Student: How does a small helical binder grip a site where an exposed phenylalanine sits among lysine, arginine and glutamate side chains?

Tutor: It has to cover a greasy ring while leaving the nearby charges paired or in water, and offer partners to any backbone groups it buries.

Student: The target is a Methanofollis sensor histidine kinase regulating citrate/malate metabolism, or possibly one domain of it.

Target sequence: MEKSIIDDSCILESLPTPVVALSRTGDLTVFNRAAADLFKVDQDNAVGQSAEAVIPAACAYILRKIARRSAEFCVVSRATLTHAGRDHAVLAAPHVRDGSVIGAVIVIGPSAPSAPARDLAPVRAVNGGGYWVPIFVPSSTTPSGTPFDSW

The starting binder has 74 residues: DRELLRAIEEVLRMLDRLSDDDDDAEYDRLKAAMRRVVSRLSGEAARYARRFGGNSGAEMMFLRALARRLRRAQ

The predicted pose of the binder on its target:
Amino acid sequence: MEKSIIDDSCILESLPTPVVALSRTGDLTVFNRAAADLFKVDQDNAVGQSAEAVIPAACAYILRKIARRSAEFCVVSRATLTHAGRDHAVLAAPHVRDGSVIGAVIVIGPSAPSAPARDLAPVRAVNGGGYWVPIFVPSSTTPSGTPFDSW
Amino acid sequence: DRELLRAIEEVLRMLDRLSDDDDDAEYDRLKAAMRRVVSRLSGEAARYARRFGGNSGAEMMFLRALARRLRRAQ
């Protein structure tokens, strides 16, 4: 009889950080409360469905890409997930069970507002200690970011 | 063994450059490069590596561990 790993479920549900796991075929195998809150979807019945059936297609695409990379080559993979106008740093790692890679586990970090453009050209390094007249200081690059930035 | 280390490091650089492309071609090129490095192994390393044929994750983990060992031997 499969004994549900109750302690693992309790831990995952207690985490404030969204956690998603995908099988090798892109089906959800873990989808904790924080993840359901992030995507504003019903957590019930999420496990077992394809990621595209549960979360927005653009988000599912990113998660499947880094999950595949992690599972295929047994490496940690990183990406930025943009959802609802906010960027989240995401980290995927291989999901190993009984010595086999069965997919990947993904942690979705705290949000920051999406950068409005890619014209963050630091126009010159010589005059401003790495920044010249900052038409805008790129606040998204400051050390005051989320804990995910320290990974 | 410097040549072997250099070949492994090139594979690791290919892994780092792997893009968000859905195309299997980049994955296949990386797998082919990994197999080429594995095919150049000799002795005990070759025997051990043959058990990983077709398992890209196991091959990658082995190559990373081998690179660490070769770096320490320098």

Tutor: All structures and binding effects here are computed, and none has been tested experimentally. Each variant changes the binder and is compared with the parent, the best design so far.

Student: The binder's loop residue Asp22 rests against the target's Lys65. What is the net effect of Asp22→Asn?

Tutor: No net effect on binding is predicted, so the parent stays. Asn22 only grazes the target's Tyr61 and Arg68, but the binder shifts and brings its Leu15 and Arg64 against the target's Val75, perhaps compensating.

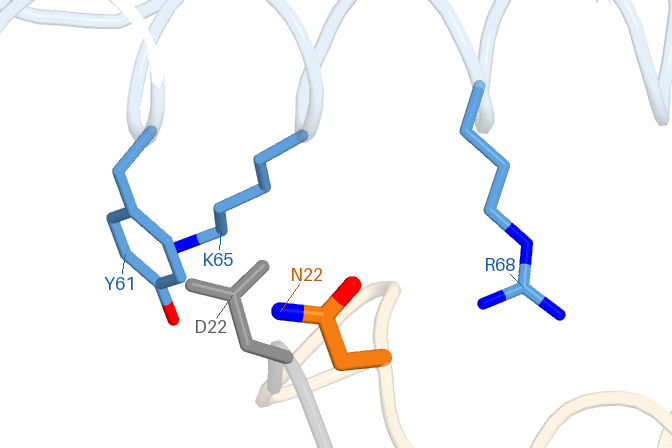
Asp22→Asn near the target's Tyr61, Lys65 and Arg68, with the old side chain gray, the new one orange and target residues blue. In every panel, a dashed line is a polar contact in that particular model; the text goes by what most predictions agree on, which may be fewer bonds.

Student: Leu15 in helix 1 and Leu18 in the following loop both touch the target's Phe73. Is Leu15→Trp with Leu18→Trp an upgrade?

Tutor: No, it's a predicted downgrade, with no reliable bound arrangement. Two bulky indoles may crowd the ring, though neither can be blamed individually.

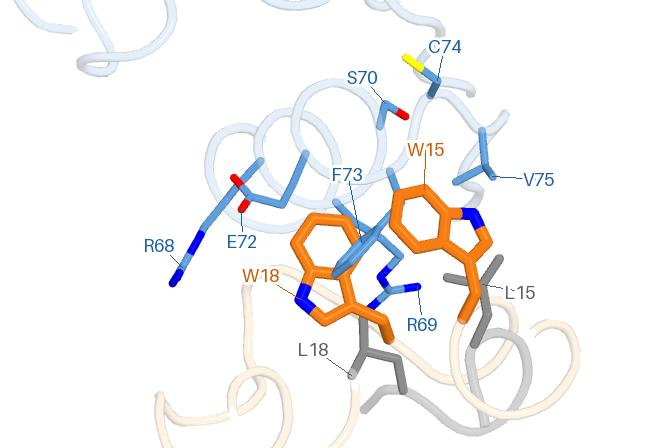
Leu15→Trp and Leu18→Trp on the parent's pose, near the target's Arg69, Phe73 and Val75.

Student: Met60, in helix 4, also lies against the target's Phe73. Does Met60→Ala improve binding?

Tutor: No, predicted binding worsens, and the binder's placement becomes uncertain. Alanine probably leaves a gap where methionine's long, flexible side chain fits.

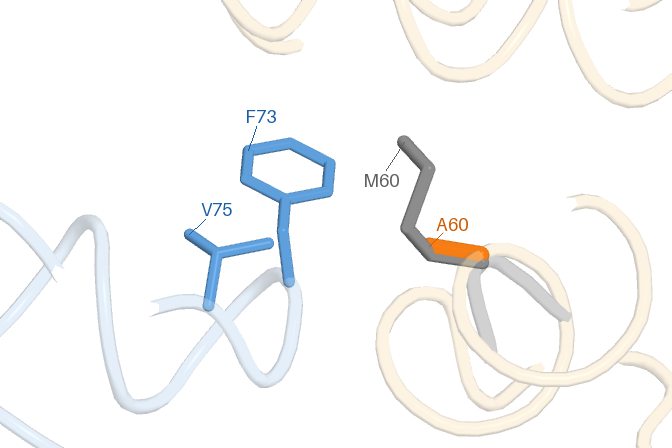
Met60→Ala on the parent's pose, beside the target's Phe73 and Val75.

Student: Gly57, in the same helix, makes a backbone-to-backbone hydrogen bond with the target's Glu72. What does Gly57→Tyr do overall?

Tutor: It gives a predicted net loss, without a dependable pose. Glycine lets two backbones approach closely, and a large ring plausibly holds them apart.

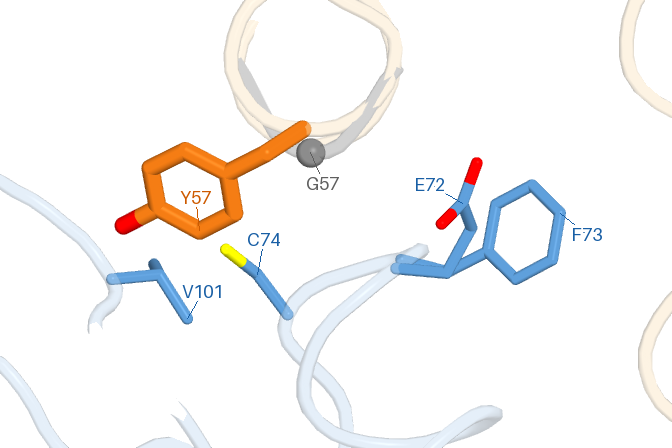
Gly57→Tyr on the parent's pose, near the target's Glu72, Phe73, Cys74 and Val101.

Student: Besides Met60 on the target's Phe73, helix 4 has Arg64 brushing the target's Cys74 and Val75. Is Met60→Phe with Arg64→Leu an upgrade?

Tutor: No, it's a computed downgrade, and no convincing complex emerges. A rigid ring may fit poorly in methionine's place, or losing arginine may matter; the pair doesn't separate them.

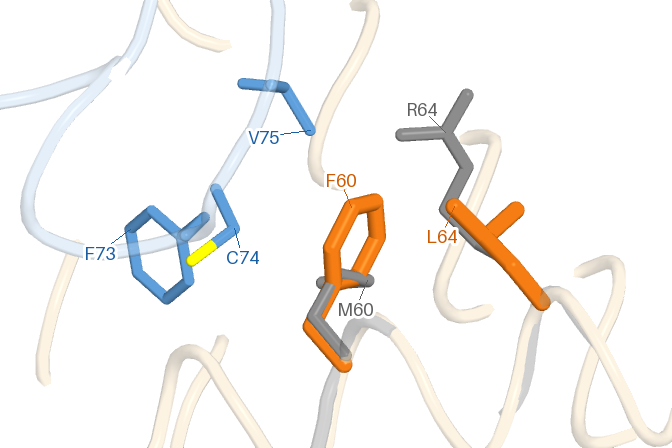
Met60→Phe and Arg64→Leu on the parent's pose, beside the target's Phe73, Cys74 and Val75.

Student: Leu18 touches the target's Phe73, and Asp24 in helix 2 forms a salt bridge with the target's Arg68. Does Leu18→Gly with Asp24→Asn improve binding?

Tutor: No, binding is expected to weaken, and the docking is unresolved. The variant removes both a nonpolar contact and a charge pair, and either could be responsible.

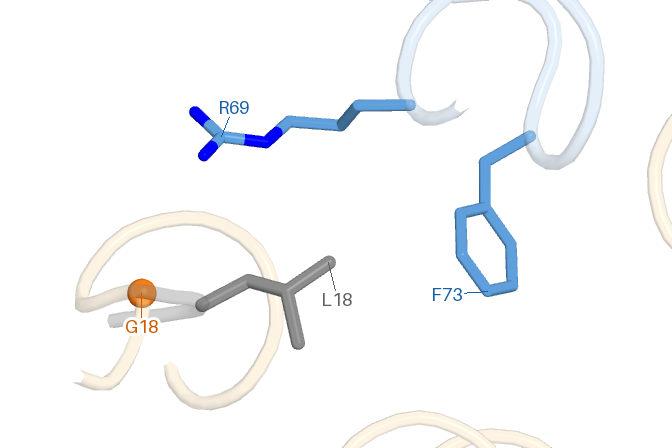
Leu18→Gly on the parent's pose, near the target's Arg69 and Phe73.

Student: Lys31, in helix 2, pairs with the target's Glu72 and touches its Phe73, as does Ser56 in helix 4. What is the net effect of Lys31→Tyr with Ser56→Gln?

Tutor: A predicted net loss, again with no trustworthy pose. Tyrosine cannot replace the salt bridge, and glutamine may be too long for serine's space. The parent is still the starting design.

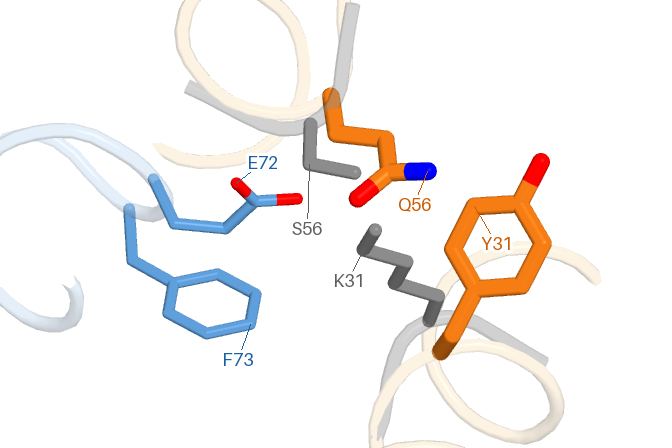
Lys31→Tyr and Ser56→Gln on the parent's pose, beside the target's Glu72 and Phe73.

Student: Tyr27, in helix 2, lies against the target's Arg68, Arg69, Glu72 and Phe73. Is Tyr27→Gln an upgrade?

Tutor: Yes, it's a predicted upgrade and becomes the parent. Of those four, Gln27 keeps only Phe73, but the binder shifts. Its Leu15 reaches the target's Val75, and its Gly54 and Asn55 meet the target's Arg24, while its Ser56 leaves Phe73. The smaller side chain may let the whole binder settle better.

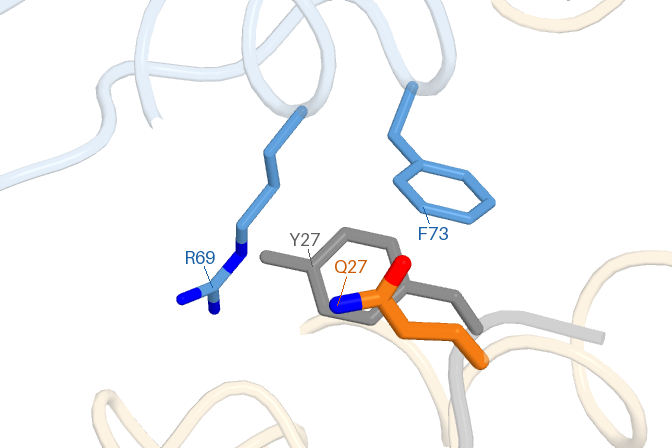
Tyr27→Gln near the target's Arg69 and Phe73, with the old binder laid onto the new pose.

Student: Leu15 now touches the target's Phe73 and Val75. Does Leu15→Gln improve binding?

Tutor: No, predicted binding is much worse, with no well-defined pose. In this parent, a polar amide apparently cannot make up for leucine's nonpolar contacts.

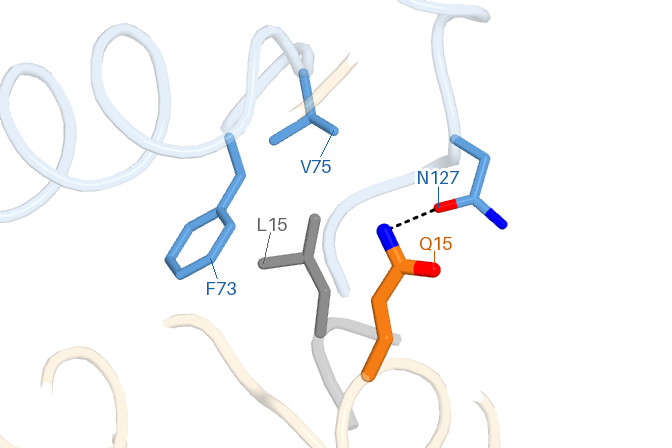
Leu15→Gln near the target's Phe73, Val75 and Asn127.

Student: Ala58, in helix 4, just skims the target's Gly99, Ser100 and Val101. What is the net result of Ala58→Gln?

Tutor: The prediction shows no net effect, so it isn't kept. Gln58 hydrogen-bonds to the backbone of the target's Gly99 and touches Ser100, but the binder's Gly54 loses its bond to the target's Arg24. The gain and loss may cancel.

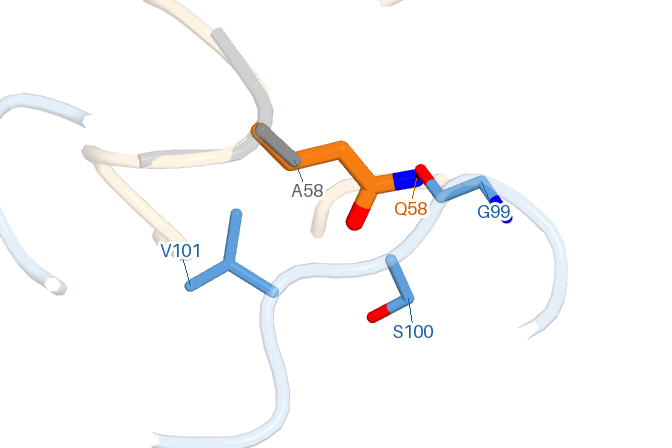
Ala58→Gln beside the target's Gly99, Ser100 and Val101.

Student: From that same lightly touching alanine, is Ala58→Thr an upgrade?

Tutor: Yes, it's a large predicted upgrade, and the new parent. Thr58 rests on the target's Ser100 and hydrogen-bonds to the backbone of Val101. Its short side chain seems to reach this strand without the cost that accompanies glutamine.

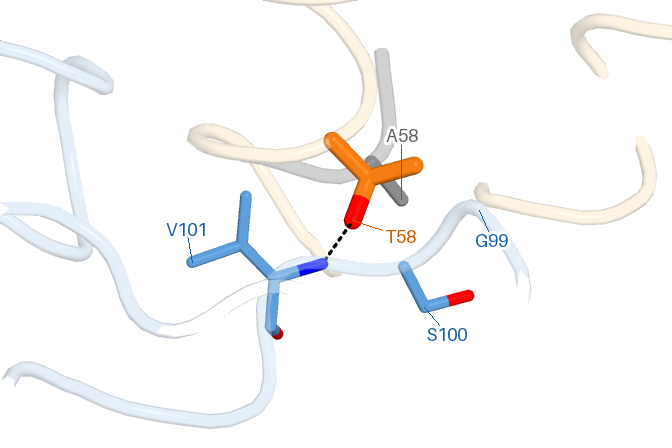
Ala58→Thr beside the target's Gly99, Ser100 and Val101.

Student: In this parent, loop residue Asp20 forms a salt bridge with the target's Arg69, and Ser56 hydrogen-bonds to the backbone of the target's Glu72. Does Asp20→Leu with Ser56→Gly improve binding?

Tutor: No, modelled binding is far worse. Leu20 hardly meets the target's Arg69, and Gly56 only grazes its Ala71 and Glu72. The binder shifts and its Gly57 gains a backbone bond to Ala71, which apparently cannot offset two lost polar interactions. Their separate costs are unknown.

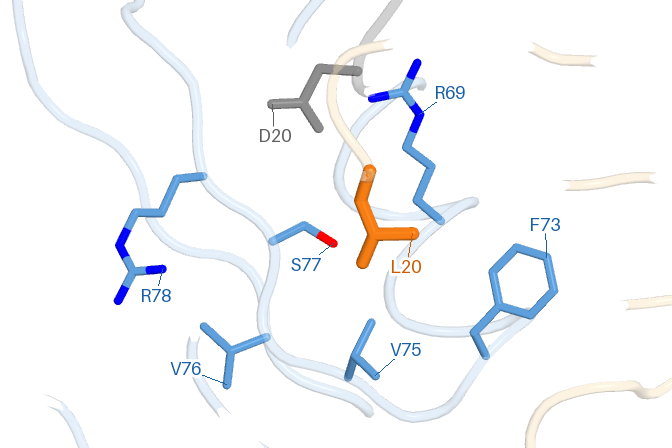
Asp20→Leu near the target's Arg69, Ser77 and Arg78.

Student: Asp22 now both touches the target's Lys65 and forms a salt bridge with it. What is the net effect of Asp22→Glu?

Tutor: No net effect is predicted, and aspartate stays. Glu22 keeps the contact without the salt bridge, suggesting that this charge pair contributes little.

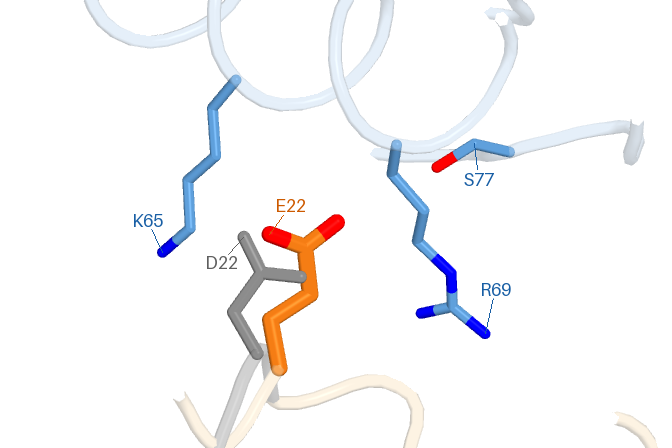
Asp22→Glu near the target's Lys65, Arg69 and Ser77.

Student: Ser19, in the same loop, hydrogen-bonds through its backbone to the target's Arg69. Is Ser19→Glu an upgrade?

Tutor: No, it's a predicted sideways move and isn't kept. The bond survives, presumably because it needs no particular side chain. The binder's Met34 loses contact with the target's Phe73 at no evident cost.

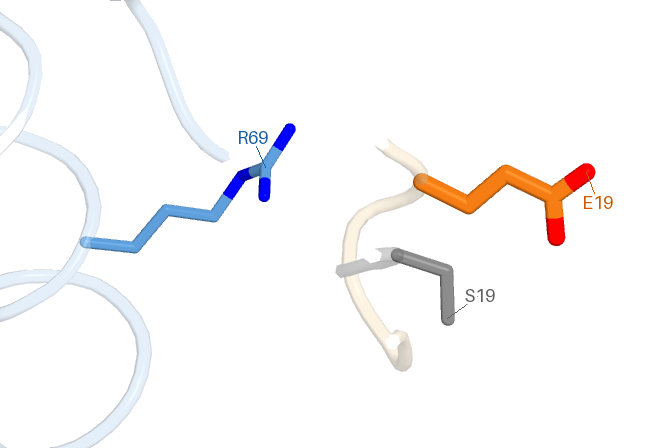
Ser19→Glu beside the target's Arg69.

Student: Leu15 touches the target's Phe73 and Val75, and Gln27 touches that same ring. Does Leu15→Gln with Gln27→Glu improve binding?

Tutor: Yes, predicted binding improves, and both changes enter the parent. Glu27 keeps the ring contact and forms salt bridges with the target's Arg68 and Arg69, despite the like charge of Glu72 nearby. Gln15 hydrogen-bonds to the backbone of the target's Phe73 and Cys74 and touches Val75. The binder's Leu18 and Asp20 give up their bonds to Arg69 and reach the target's Val75 and Arg78, respectively, while its Met34 leaves Phe73.

Leu15→Gln alone is very unfavorable in an earlier parent, so context seems decisive. Glu27, or the Thr58 acquired since, may hold the binder where the amide finds partners, but Gln27→Glu is never tested alone.

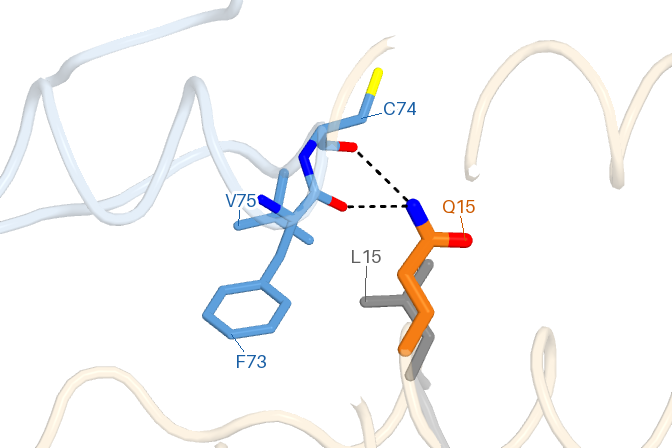
Leu15→Gln near the target's Phe73, Cys74 and Val75, with the old binder laid onto the new pose.

Student: Val38, in helix 2, has no persistent contact with the target. What is the net effect of Val38→Leu?

Tutor: A large predicted loss. Leu38 makes no lasting contact either. The binder's Met61 leaves the target's Ser100, and its Asp20 gains a backbone bond to the target's Arg69. These contacts don't explain so large a drop; altered packing within the binder is one possibility.

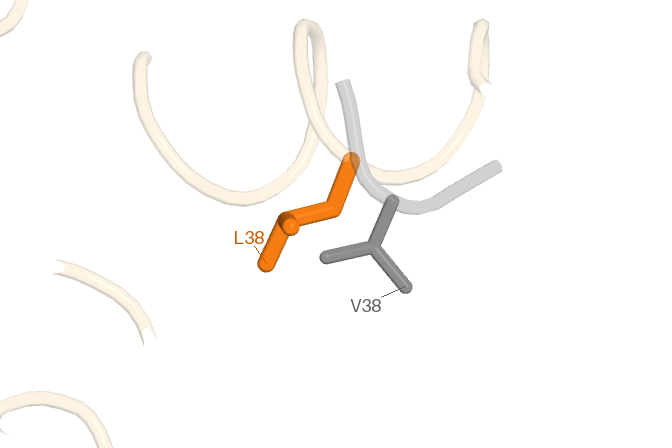
Val38→Leu, with no target residue close enough to be drawn.

Student: Thr58 rests on the target's Ser100 and bonds to the backbone of Val101. Is Thr58→Ala an upgrade in this parent?

Tutor: No, it's a large predicted downgrade. Alanine merely skims the target's Gly99, Ser100 and Val101, which supports the idea that threonine's hydrogen bond and close fit matter in both settings.

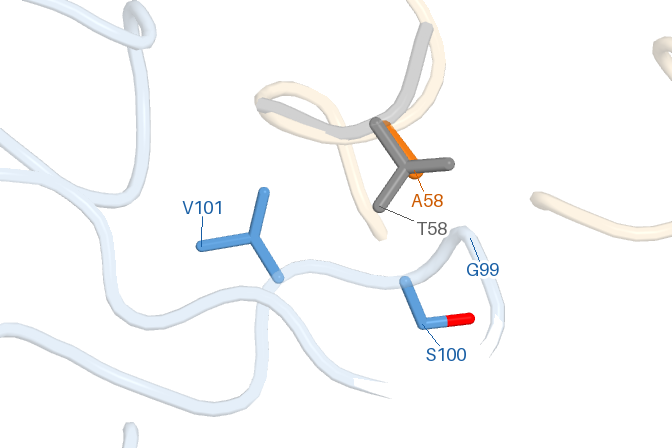
Thr58→Ala beside the target's Gly99, Ser100 and Val101, with the old binder laid onto the new pose.

Student: Which design is best overall?

Tutor: The one carrying Leu15→Gln, Tyr27→Glu by way of glutamine, and Ala58→Thr. It is predicted to bind far better than the start, with a confidently modelled interface.

Its sequence is: DRELLRAIEEVLRMQDRLSDDDDDAEEDRLKAAMRRVVSRLSGEAARYARRFGGNSGTEMMFLRALARRLRRAQ

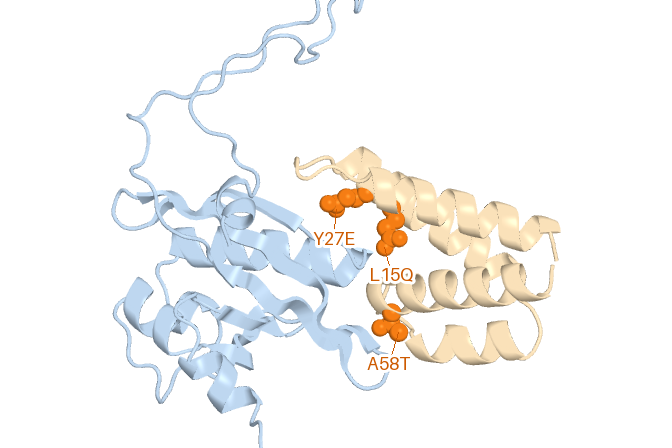
The final complex, with the target pale blue, the binder pale orange and side chains that differ from the start as orange spheres.

Student: So what does this target want from a binder?

Tutor: The predictions favor surrounding the target's Phe73 with aliphatic carbon, from the binder's Leu18 and Leu30 and the stems of Glu27 and Lys31. Those last two also match charges: Glu27 with the target's Arg68 and Arg69, and Lys31 with its Glu72. The binder's flexible Met60 and Met61 cover the target's Cys74.

They also favor hydrogen bonds to the target's backbone. The clearest case is the binder's compact Thr58 at Val101, joined by its small Ser56 and Gly57 at Glu72. Glutamine at binder position 15 serves Phe73 and Cys74 this way, but is favored only in the design that also has Glu27 and Thr58.

Binder positions 19 and 22 tolerate the substitutions tried. The predictions argue against adding aromatic bulk around the target's Phe73, shrinking the binder's Met60 or Thr58 to alanine, removing the polar side chains of its Asp20 and Ser56 together, or swapping its Val38 for leucine, even though that residue lies away from the interface.